# Side-chain substitutions in a minibinder against RayT

Our target is the REP element-mobilizing transposase RayT from Dyadobacter.

Target sequence: MANTYTQLYIHIVFSVKGRESLISKAWKNDLYAYIGGIILNHRSKPLAINGMPDHIHILVGYSPSTPLPTLVEEIKTSSNKWIKEHFNVVNFNWQKGYGAFSYSRSSLDKLIRYIANQEKHHRKKTFREEYLQMLRDFEVEYKNEYLFDFQEIFAWS

Starting minibinder: MKRKKIALPIKPVRNDDGELLYLVLVRDEDENIFFEVTKTLEEAIKWAKENGYEIPEEIIKSLQ

Backbone model:
Amino acid sequence: MANTYTQLYIHIVFSVKGRESLISKAWKNDLYAYIGGIILNHRSKPLAINGMPDHIHILVGYSPSTPLPTLVEEIKTSSNKWIKEHFNVVNFNWQKGYGAFSYSRSSLDKLIRYIANQEKHHRKKTFREEYLQMLRDFEVEYKNEYLFDFQEIFAWS
Amino acid sequence: MKRKKIALPIKPVRNDDGELLYLVLVRDEDENIFFEVTKTLEEAIKWAKENGYEIPEEIIKSLQ
């Protein structure tokens, strides 16, 4: 809405479906750039995108003109199709579900650095350890059977 | 050897309202991708120059 003013910062996290869907270092930055375009198409502002072969972190200046589940679904659906078409990863899929965590503007610099340092962070920590810590830090209740099927990835290949 | 400047693709993006915006992608020395959004190509070029990035002339020409 034209008379609506928002400052909403959402950290979105989700995972690939399995070893057939691992993100390659060779095309990860092309993928992240493509996702940035999808976010901007939907009136939101991409701020930082990074990850590891098994998962992705997306920081967005979020516009509520698109429901958050719709935005995440558009990101997943469009990037899945794009990956299949451009890199011949015919079995690429994202897992269902995502984490989303809100941040204040004053927290953004620290969060952006955290997102930028994913390779270093995961040298000794799995995505499972990271994701569970985020859920605990934000006091998000969860059931173990509804978490991602986690891979153990410590480096790009 | 001096630090390499990272090529910045500028991508015009039309949002759902039909507004044309420019997505400026930056890559830091650790290969991380960051974003800036501007309303005009001139603002995108200015932002890149102010932050020490060179934009290939062929990219600029292709957007004009």
């Amino acid at each position: 809405m034209a008379n609506t003013y928002t400052q909403l910062y959402i950290h979105i996290v989700f995972s690939v479906k399995g070893r057939e869907s691992l993100i390659s270092k060779a095309w990860k930055n092309d993928l992240y750039a493509y996702i940035g375009g999808i976010i901007l198409n939907h009136r939101s502002k991409p701020l930082a995108i990074n990850g590891m072969p098994d998962h992705i972190h997306i920081l967005v200046g979020y516009s509520p003109s698109t429901p958050l589940p719709t935005l995440v679904e558009e990101i997943k659906t469009s990037s899945n199709k794009w990956i299949k078409e451009h890199f011949n990863v015919v079995n690429f899929n994202w897992q269902k579900g995502y984490g989303a965590f809100s941040y204040s503007r004053s927290s953004l610099d620290k969060l952006i650095r955290y997102i930028a340092n994913q390779e270093k962070h995961h040298r000794k920590k799995t995505f499972r350890e990271e994701y569970l810590q985020m859920l605990r830090d934000f006091e998000v209740e969860y059931k173990n059977e509804y978490l991602f099927d986690f891979q153990e990835i410590f480096a790009w290949s | 050897m001096k630090r390499k400047k990272i090529a910045l693709p500028i991508k015009p993006v039309r949002n759902d309202d039909g507004e044309l915006l420019y997505l400026v992608l930056v890559r830091d020395e650790d290969e991380n991708i960051f974003f800036e959004v501007t309303k005009t190509l001139e603002e995108a070029i200015k932002w890149a120059k102010e932050n020490g990035y060179e934009i290939p002339e062929e990219i600029i020409k292709s957007l004009q």

None of these binders has been made or tested; every structure and binding effect is a prediction.

## Round 1: F35H/V37N

We begin on the binder's third strand, where Phe35 lies against the target's Ala33, Gly36 and Pro46 through Ile49, and Val37 meets its Leu40. With F35H/V37N, the design is predicted to bind far more weakly, so we keep the original. No reliable pose emerges. Polar groups probably suit this greasy patch poorly, though we cannot separate the two substitutions.

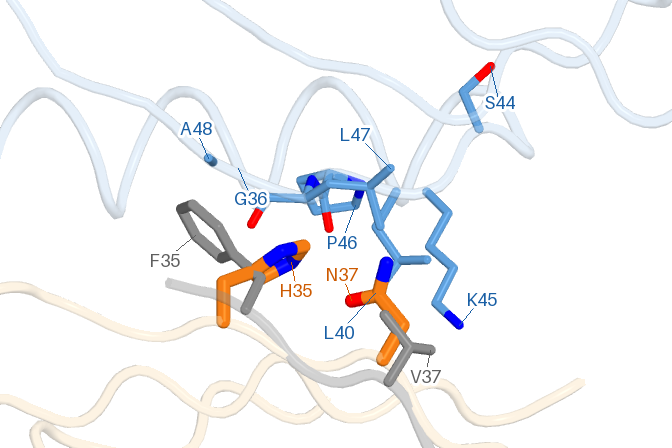
F35H/V37N laid onto the earlier pose, with old side chains gray, new ones orange and target residues, including Leu40 and Pro46, blue. In every panel, a dashed line is a polar contact in that particular model; the description keeps to bonds found in a majority of the models.

## Round 2: R14Q

Arg14, on the binder's first strand, only grazes target Asn41. R14Q leaves predicted binding about the same, and we retain arginine. Glutamine is just as peripheral, suggesting that the charge matters little here.

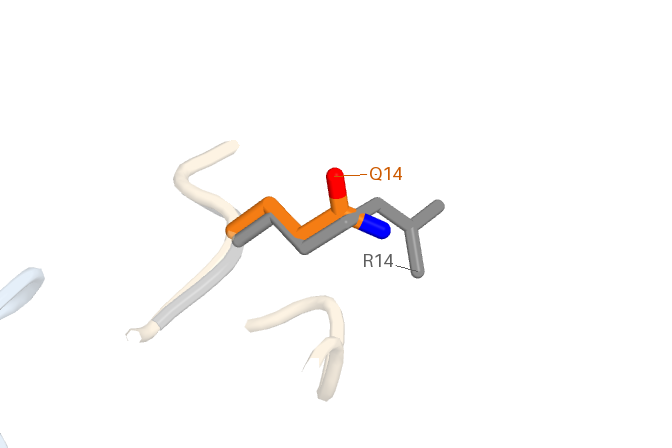
R14Q, with no target residue near enough to draw.

## Round 3: D16K

D16K reverses a charge in a binder loop, where Asp16 hydrogen-bonds to target His42 and the Asn41 backbone and forms a salt bridge with Arg43. This variant is predicted to bind more tightly and becomes the best design so far. Lysine keeps the backbone bond, adds a hydrogen bond to Asn41 and lies along Asn41, His42 and Arg43, which may outweigh the lost salt bridge.

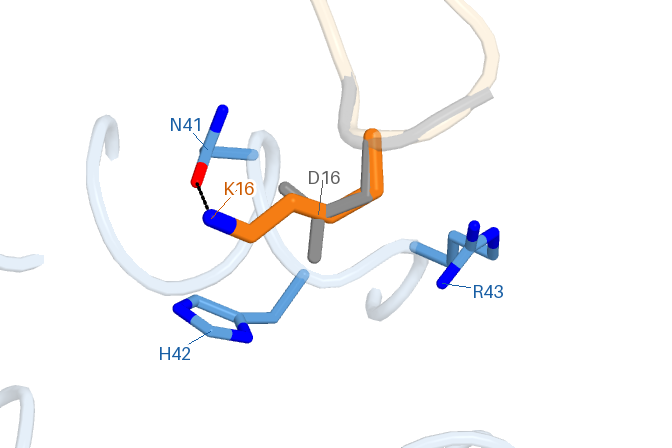
D16K beside target Asn41, His42 and Arg43.

## Round 4: L25Q/R27M

On the binder's second strand, Leu25 contacts target Ala33 and Arg27 brushes target Asn29. L25Q/R27M is predicted to bind far more tightly, and both substitutions go forward. Gln25 rests on Asn29 and hydrogen-bonds to its backbone. Binder Glu31 gains a salt bridge with target Lys25, although it also nears the like-charged Glu119. The new polar pairings plausibly help, but neither substitution can claim the gain alone.

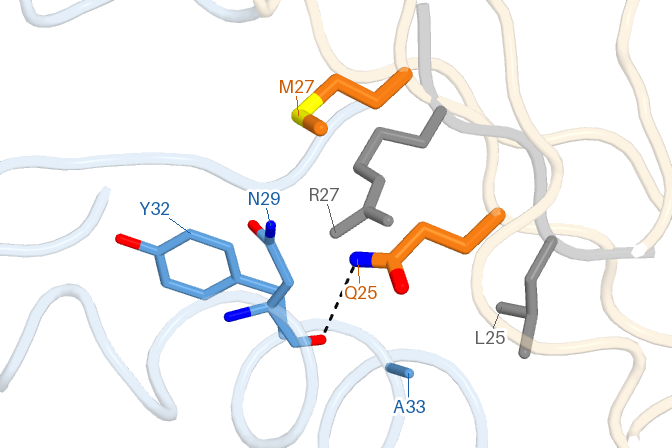
L25Q/R27M with target Asn29, Tyr32 and Ala33.

## Round 5: V37I

Binder Val37 now sits among the target's Leu40, Lys45 and Pro46, and V37I lengthens it by one carbon. The prediction is much weaker binding, so valine stays. Isoleucine reaches Leu40 and Lys45 but loses Pro46, perhaps because the larger branch cannot settle into the same space.

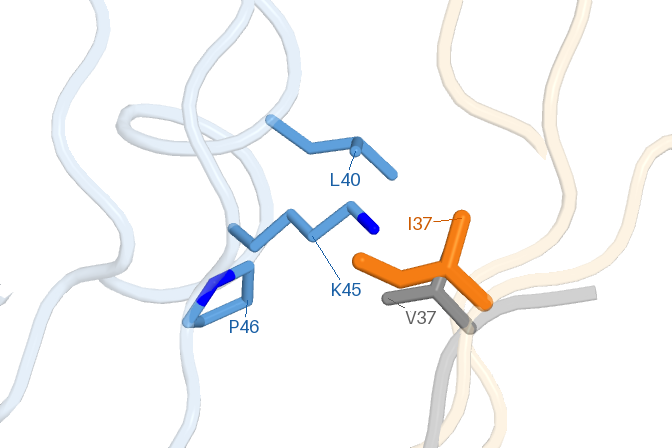
V37I against target Leu40, Lys45 and Pro46.

## Round 6: M27L/F35G

Binder Met27 skims target Asn29, while Phe35 presses against the target's Tyr32, Ala48 and Ile49. After M27L/F35G, the design is predicted to bind far more weakly, and we drop the pair. The binder adopts another pose, with Leu27 on target Arg105 and Leu108 and no lasting contact from Gly35. Removing the ring probably removes an anchor.

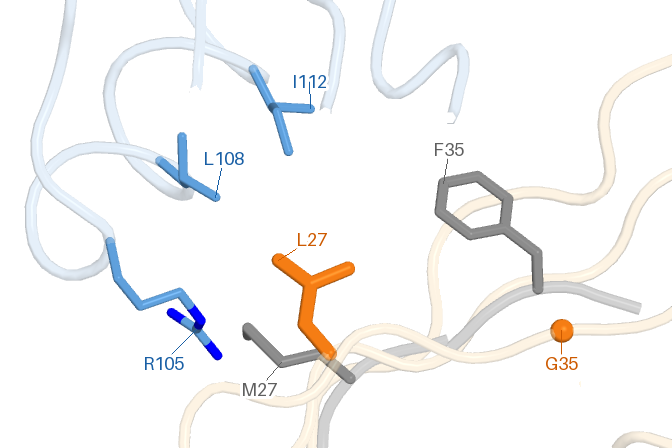
M27L/F35G near target Arg105, Leu108 and Ile112, with the old binder laid onto the new pose.

## Round 7: F35L/V37T

F35L/V37T replaces that same ring, along with the valine contacting target Leu40, Lys45 and Pro46. Predicted binding falls sharply, and neither substitution is kept. In the altered pose, Leu35 meets Lys45 and Thr37 has no steady partner. Hydrophobicity alone may be insufficient at position 35, although threonine's hydroxyl could also be responsible.

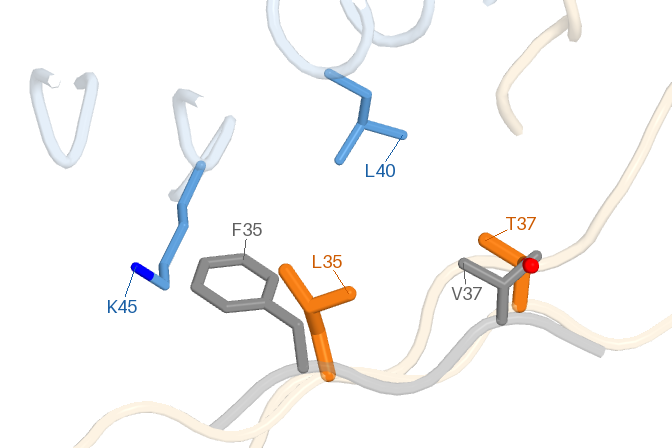
F35L/V37T by target Leu40 and Lys45, with the old binder superposed on the new pose.

## Round 8: P9S/V24L

In the binder, first-strand Pro9 hardly reaches target Ala33, and second-strand Val24 makes no sustained target contact. P9S/V24L is predicted to bind more tightly, giving us a new best design so far. The new residues are equally uninvolved, but binder Lys11 now contacts Ala33. The benefit may be indirect: serine restores a backbone NH to a strand, and leucine could improve internal packing.

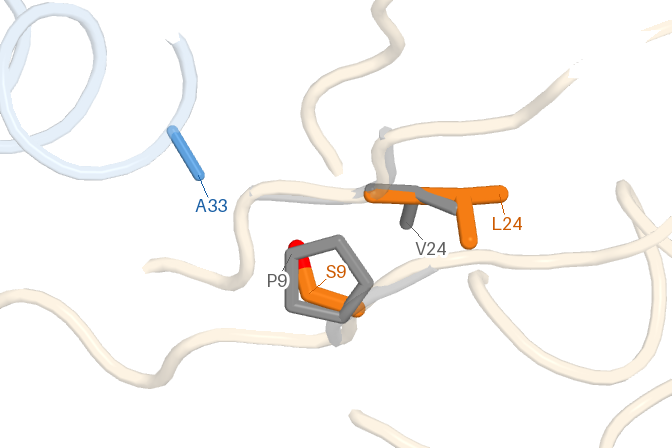
P9S/V24L with target Ala33.

## Round 9: D17E/M27I

The binder's loop residue Asp17 forms a salt bridge with target Arg43, and Met27 lies at the fringe of target Asn29. We try D17E/M27I, which is predicted to bind far more weakly and is set aside. Glu17 preserves the bridge, Ile27 holds no contact, and binder Phe34 leaves target Ile112 and Ala116. That loss may matter, but the local contacts explain little.

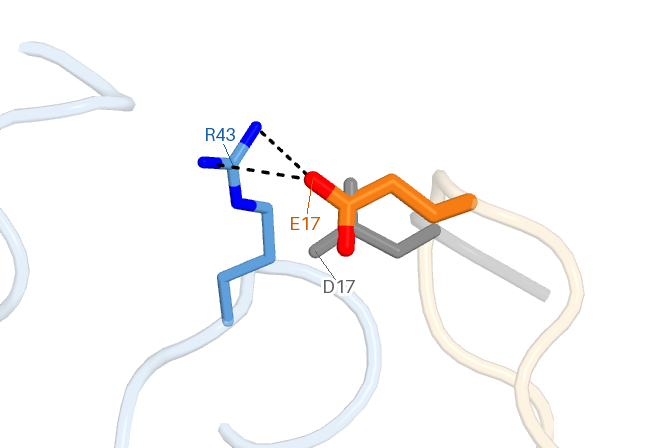
D17E opposite target Arg43.

## Round 10: K11H/L21Q

K11H/L21Q changes the binder's first and second strands, where Lys11 meets target Ala33 and Leu21 meets target Leu40. Predicted binding is essentially unchanged, so the best design so far stands. Both new side chains merely brush those partners. Binder Leu23 picks up Leu40, possibly compensating.

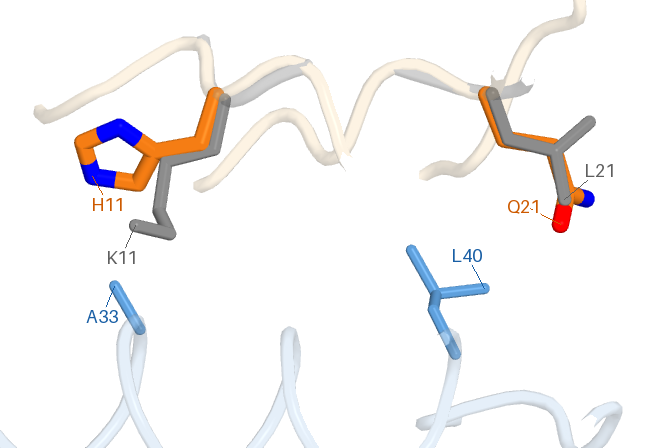
K11H/L21Q with target Ala33 and Leu40.

## Round 11: F35T

Now F35T alone replaces the binder ring that rests on target Tyr32 and Ile49. The variant is predicted to bind far more weakly, so we keep phenylalanine. The pose changes, leaving Thr35 against target Lys45. Here the loss belongs to position 35, where a small polar side chain presumably cannot cover the same surface.

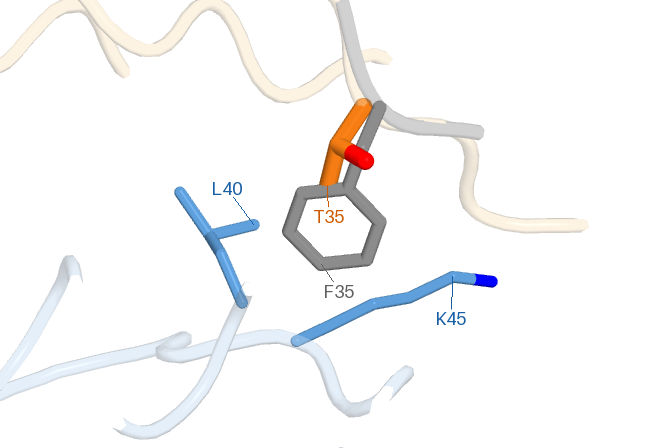
F35T near target Leu40 and Lys45, with the old binder laid onto the new pose.

## Round 12: D17M/F35Q

D17M/F35Q exchanges that ring and the binder aspartate paired with target Arg43. Binding is predicted to be much weaker, and we discard both substitutions. Met17 touches Arg43 without a salt bridge, while Gln35 contacts target Ala48 and Ile49 and hydrogen-bonds to the latter's backbone. That bond apparently cannot repay the combined loss of ring and charge.

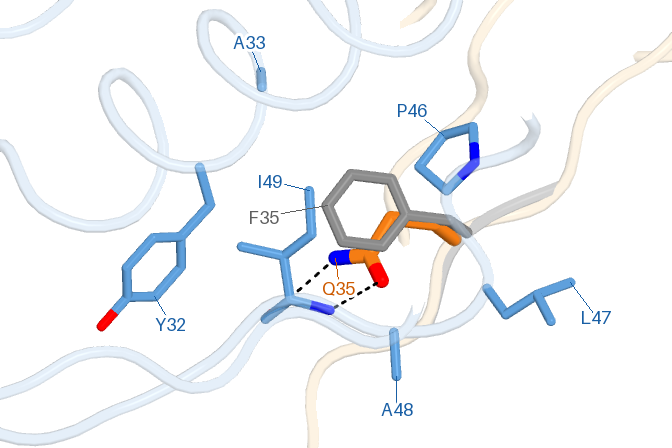
F35Q among target residues including Tyr32, Ala48 and Ile49.

## Round 13: L21M/N32Y

Binder Leu21 contacts target Leu40, while third-strand Asn32 touches target Ala116 and hydrogen-bonds to Asn117. With L21M/N32Y, the design is predicted to bind more weakly and is not retained. Met21 keeps Leu40, and the tyrosine contacts Ala116 and Asn117 without the hydrogen bond. Binder Phe34 also loses target Ile112 and Ala116, perhaps displaced by the added bulk.

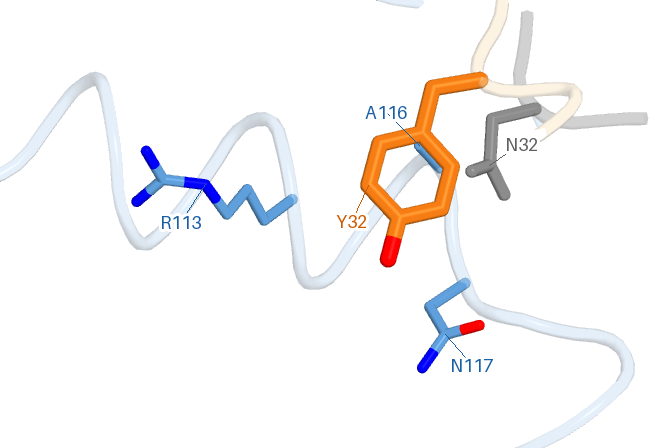
N32Y beside target Arg113, Ala116 and Asn117.

## Round 14: N15L

Asn15, on the binder's first strand, lies against target Asn41. N15L is predicted to bind far more weakly, so asparagine remains. Leucine reaches both Asn41 and Arg43, but binder Val13 loses target Gly37 and Asn41, and Arg14 loses its backbone hydrogen bond to Asn41. The substitution seems to unseat its neighbors.

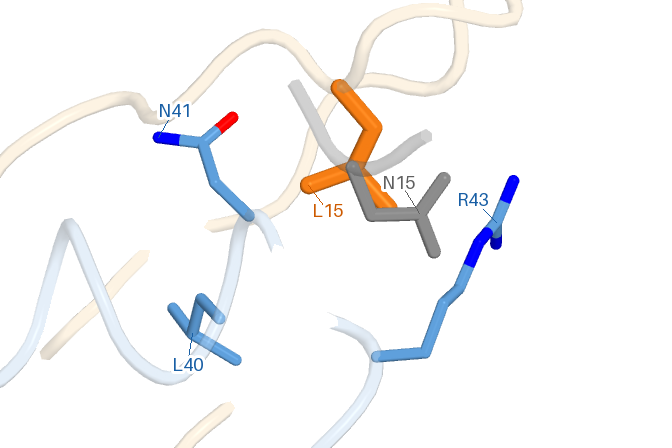
N15L with target Leu40, Asn41 and Arg43.

## Round 15: V13Q/I33Q

Binder Val13 nestles against target Gly37, Leu40 and Asn41, whereas third-strand Ile33 only skirts the target's Asn29, Ile49, Asn50 and Ala116. V13Q/I33Q greatly weakens predicted binding and goes no further. Gln13 loses Asn41, while Gln33 hydrogen-bonds to Asn29 and contacts target Tyr32. Burying an amide beside Leu40 may be costly, though either substitution could contribute.

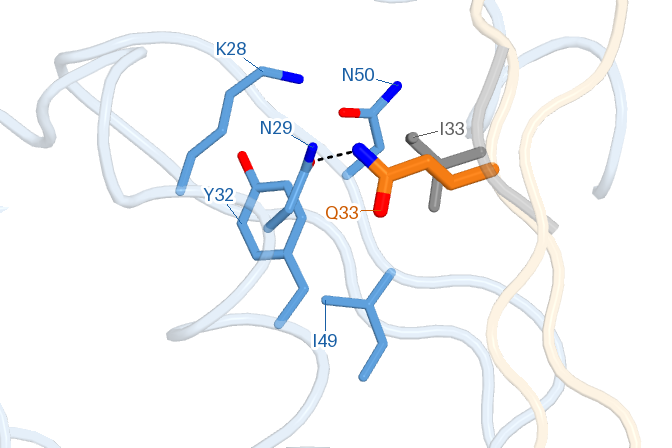
I33Q near target residues including Asn29, Tyr32 and Ile49.

## Round 16: K16Y

K16Y replaces the binder lysine lying along target Asn41, His42 and Arg43. The result is predicted to bind far more weakly, and lysine stays. Tyrosine preserves the backbone pairing with Asn41 but loses the additional hydrogen bond and the Arg43 contact. A rigid ring probably follows this surface less well.

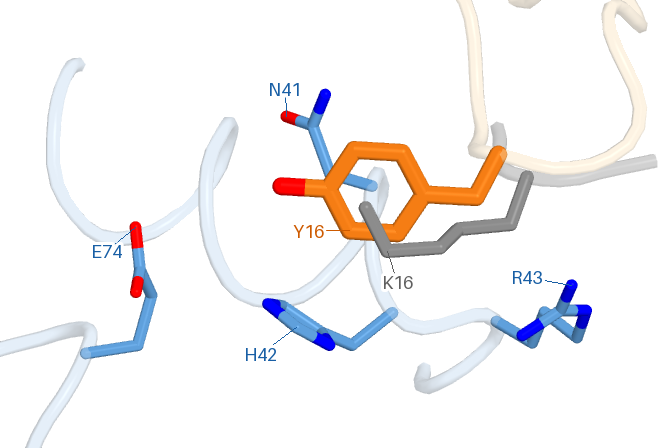
K16Y with target Asn41, His42, Arg43 and Glu74.

## The design with P9S/D16K/V24L/L25Q/R27M

The best design overall combines these five substitutions. It is predicted to bind far more tightly than the start, with a confidently modelled interface.

Final sequence: MKRKKIALSIKPVRNKDGELLYLLQVMDEDENIFFEVTKTLEEAIKWAKENGYEIPEEIIKSLQ

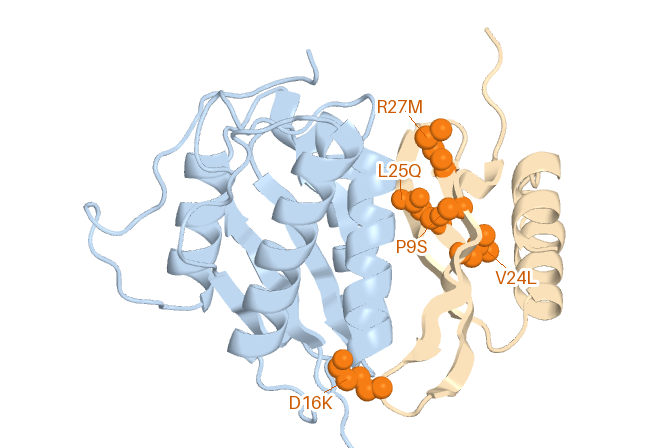
The final complex, with the target pale blue, the binder pale orange and side chains that differ from the start as orange spheres.

So what does RayT want from a binder? The predictions favor a hydrophobic center, with Phe35 against target Tyr32 and Ile49, and Val37 against target Leu40 and Pro46. Every variant lacking that phenylalanine fares much worse, as does the one with isoleucine at 37.

Around target Asn41 and Arg43, they favor Asn15 over leucine and Lys16 over aspartate or tyrosine. Compact Val13, acidic Asp17 and the hydrogen-bonding amides of Gln25 and Asn32 also look useful in the binder, although that evidence comes from paired substitutions. Binder positions 11, 14 and 21 tolerate the changes in rounds 2 and 10.

The predictions argue against smaller or polar residues at 35, extra bulk at 37, and changes that pull binder Phe34 off target Ile112 and Ala116 or loosen the first strand's hold on target Asn41.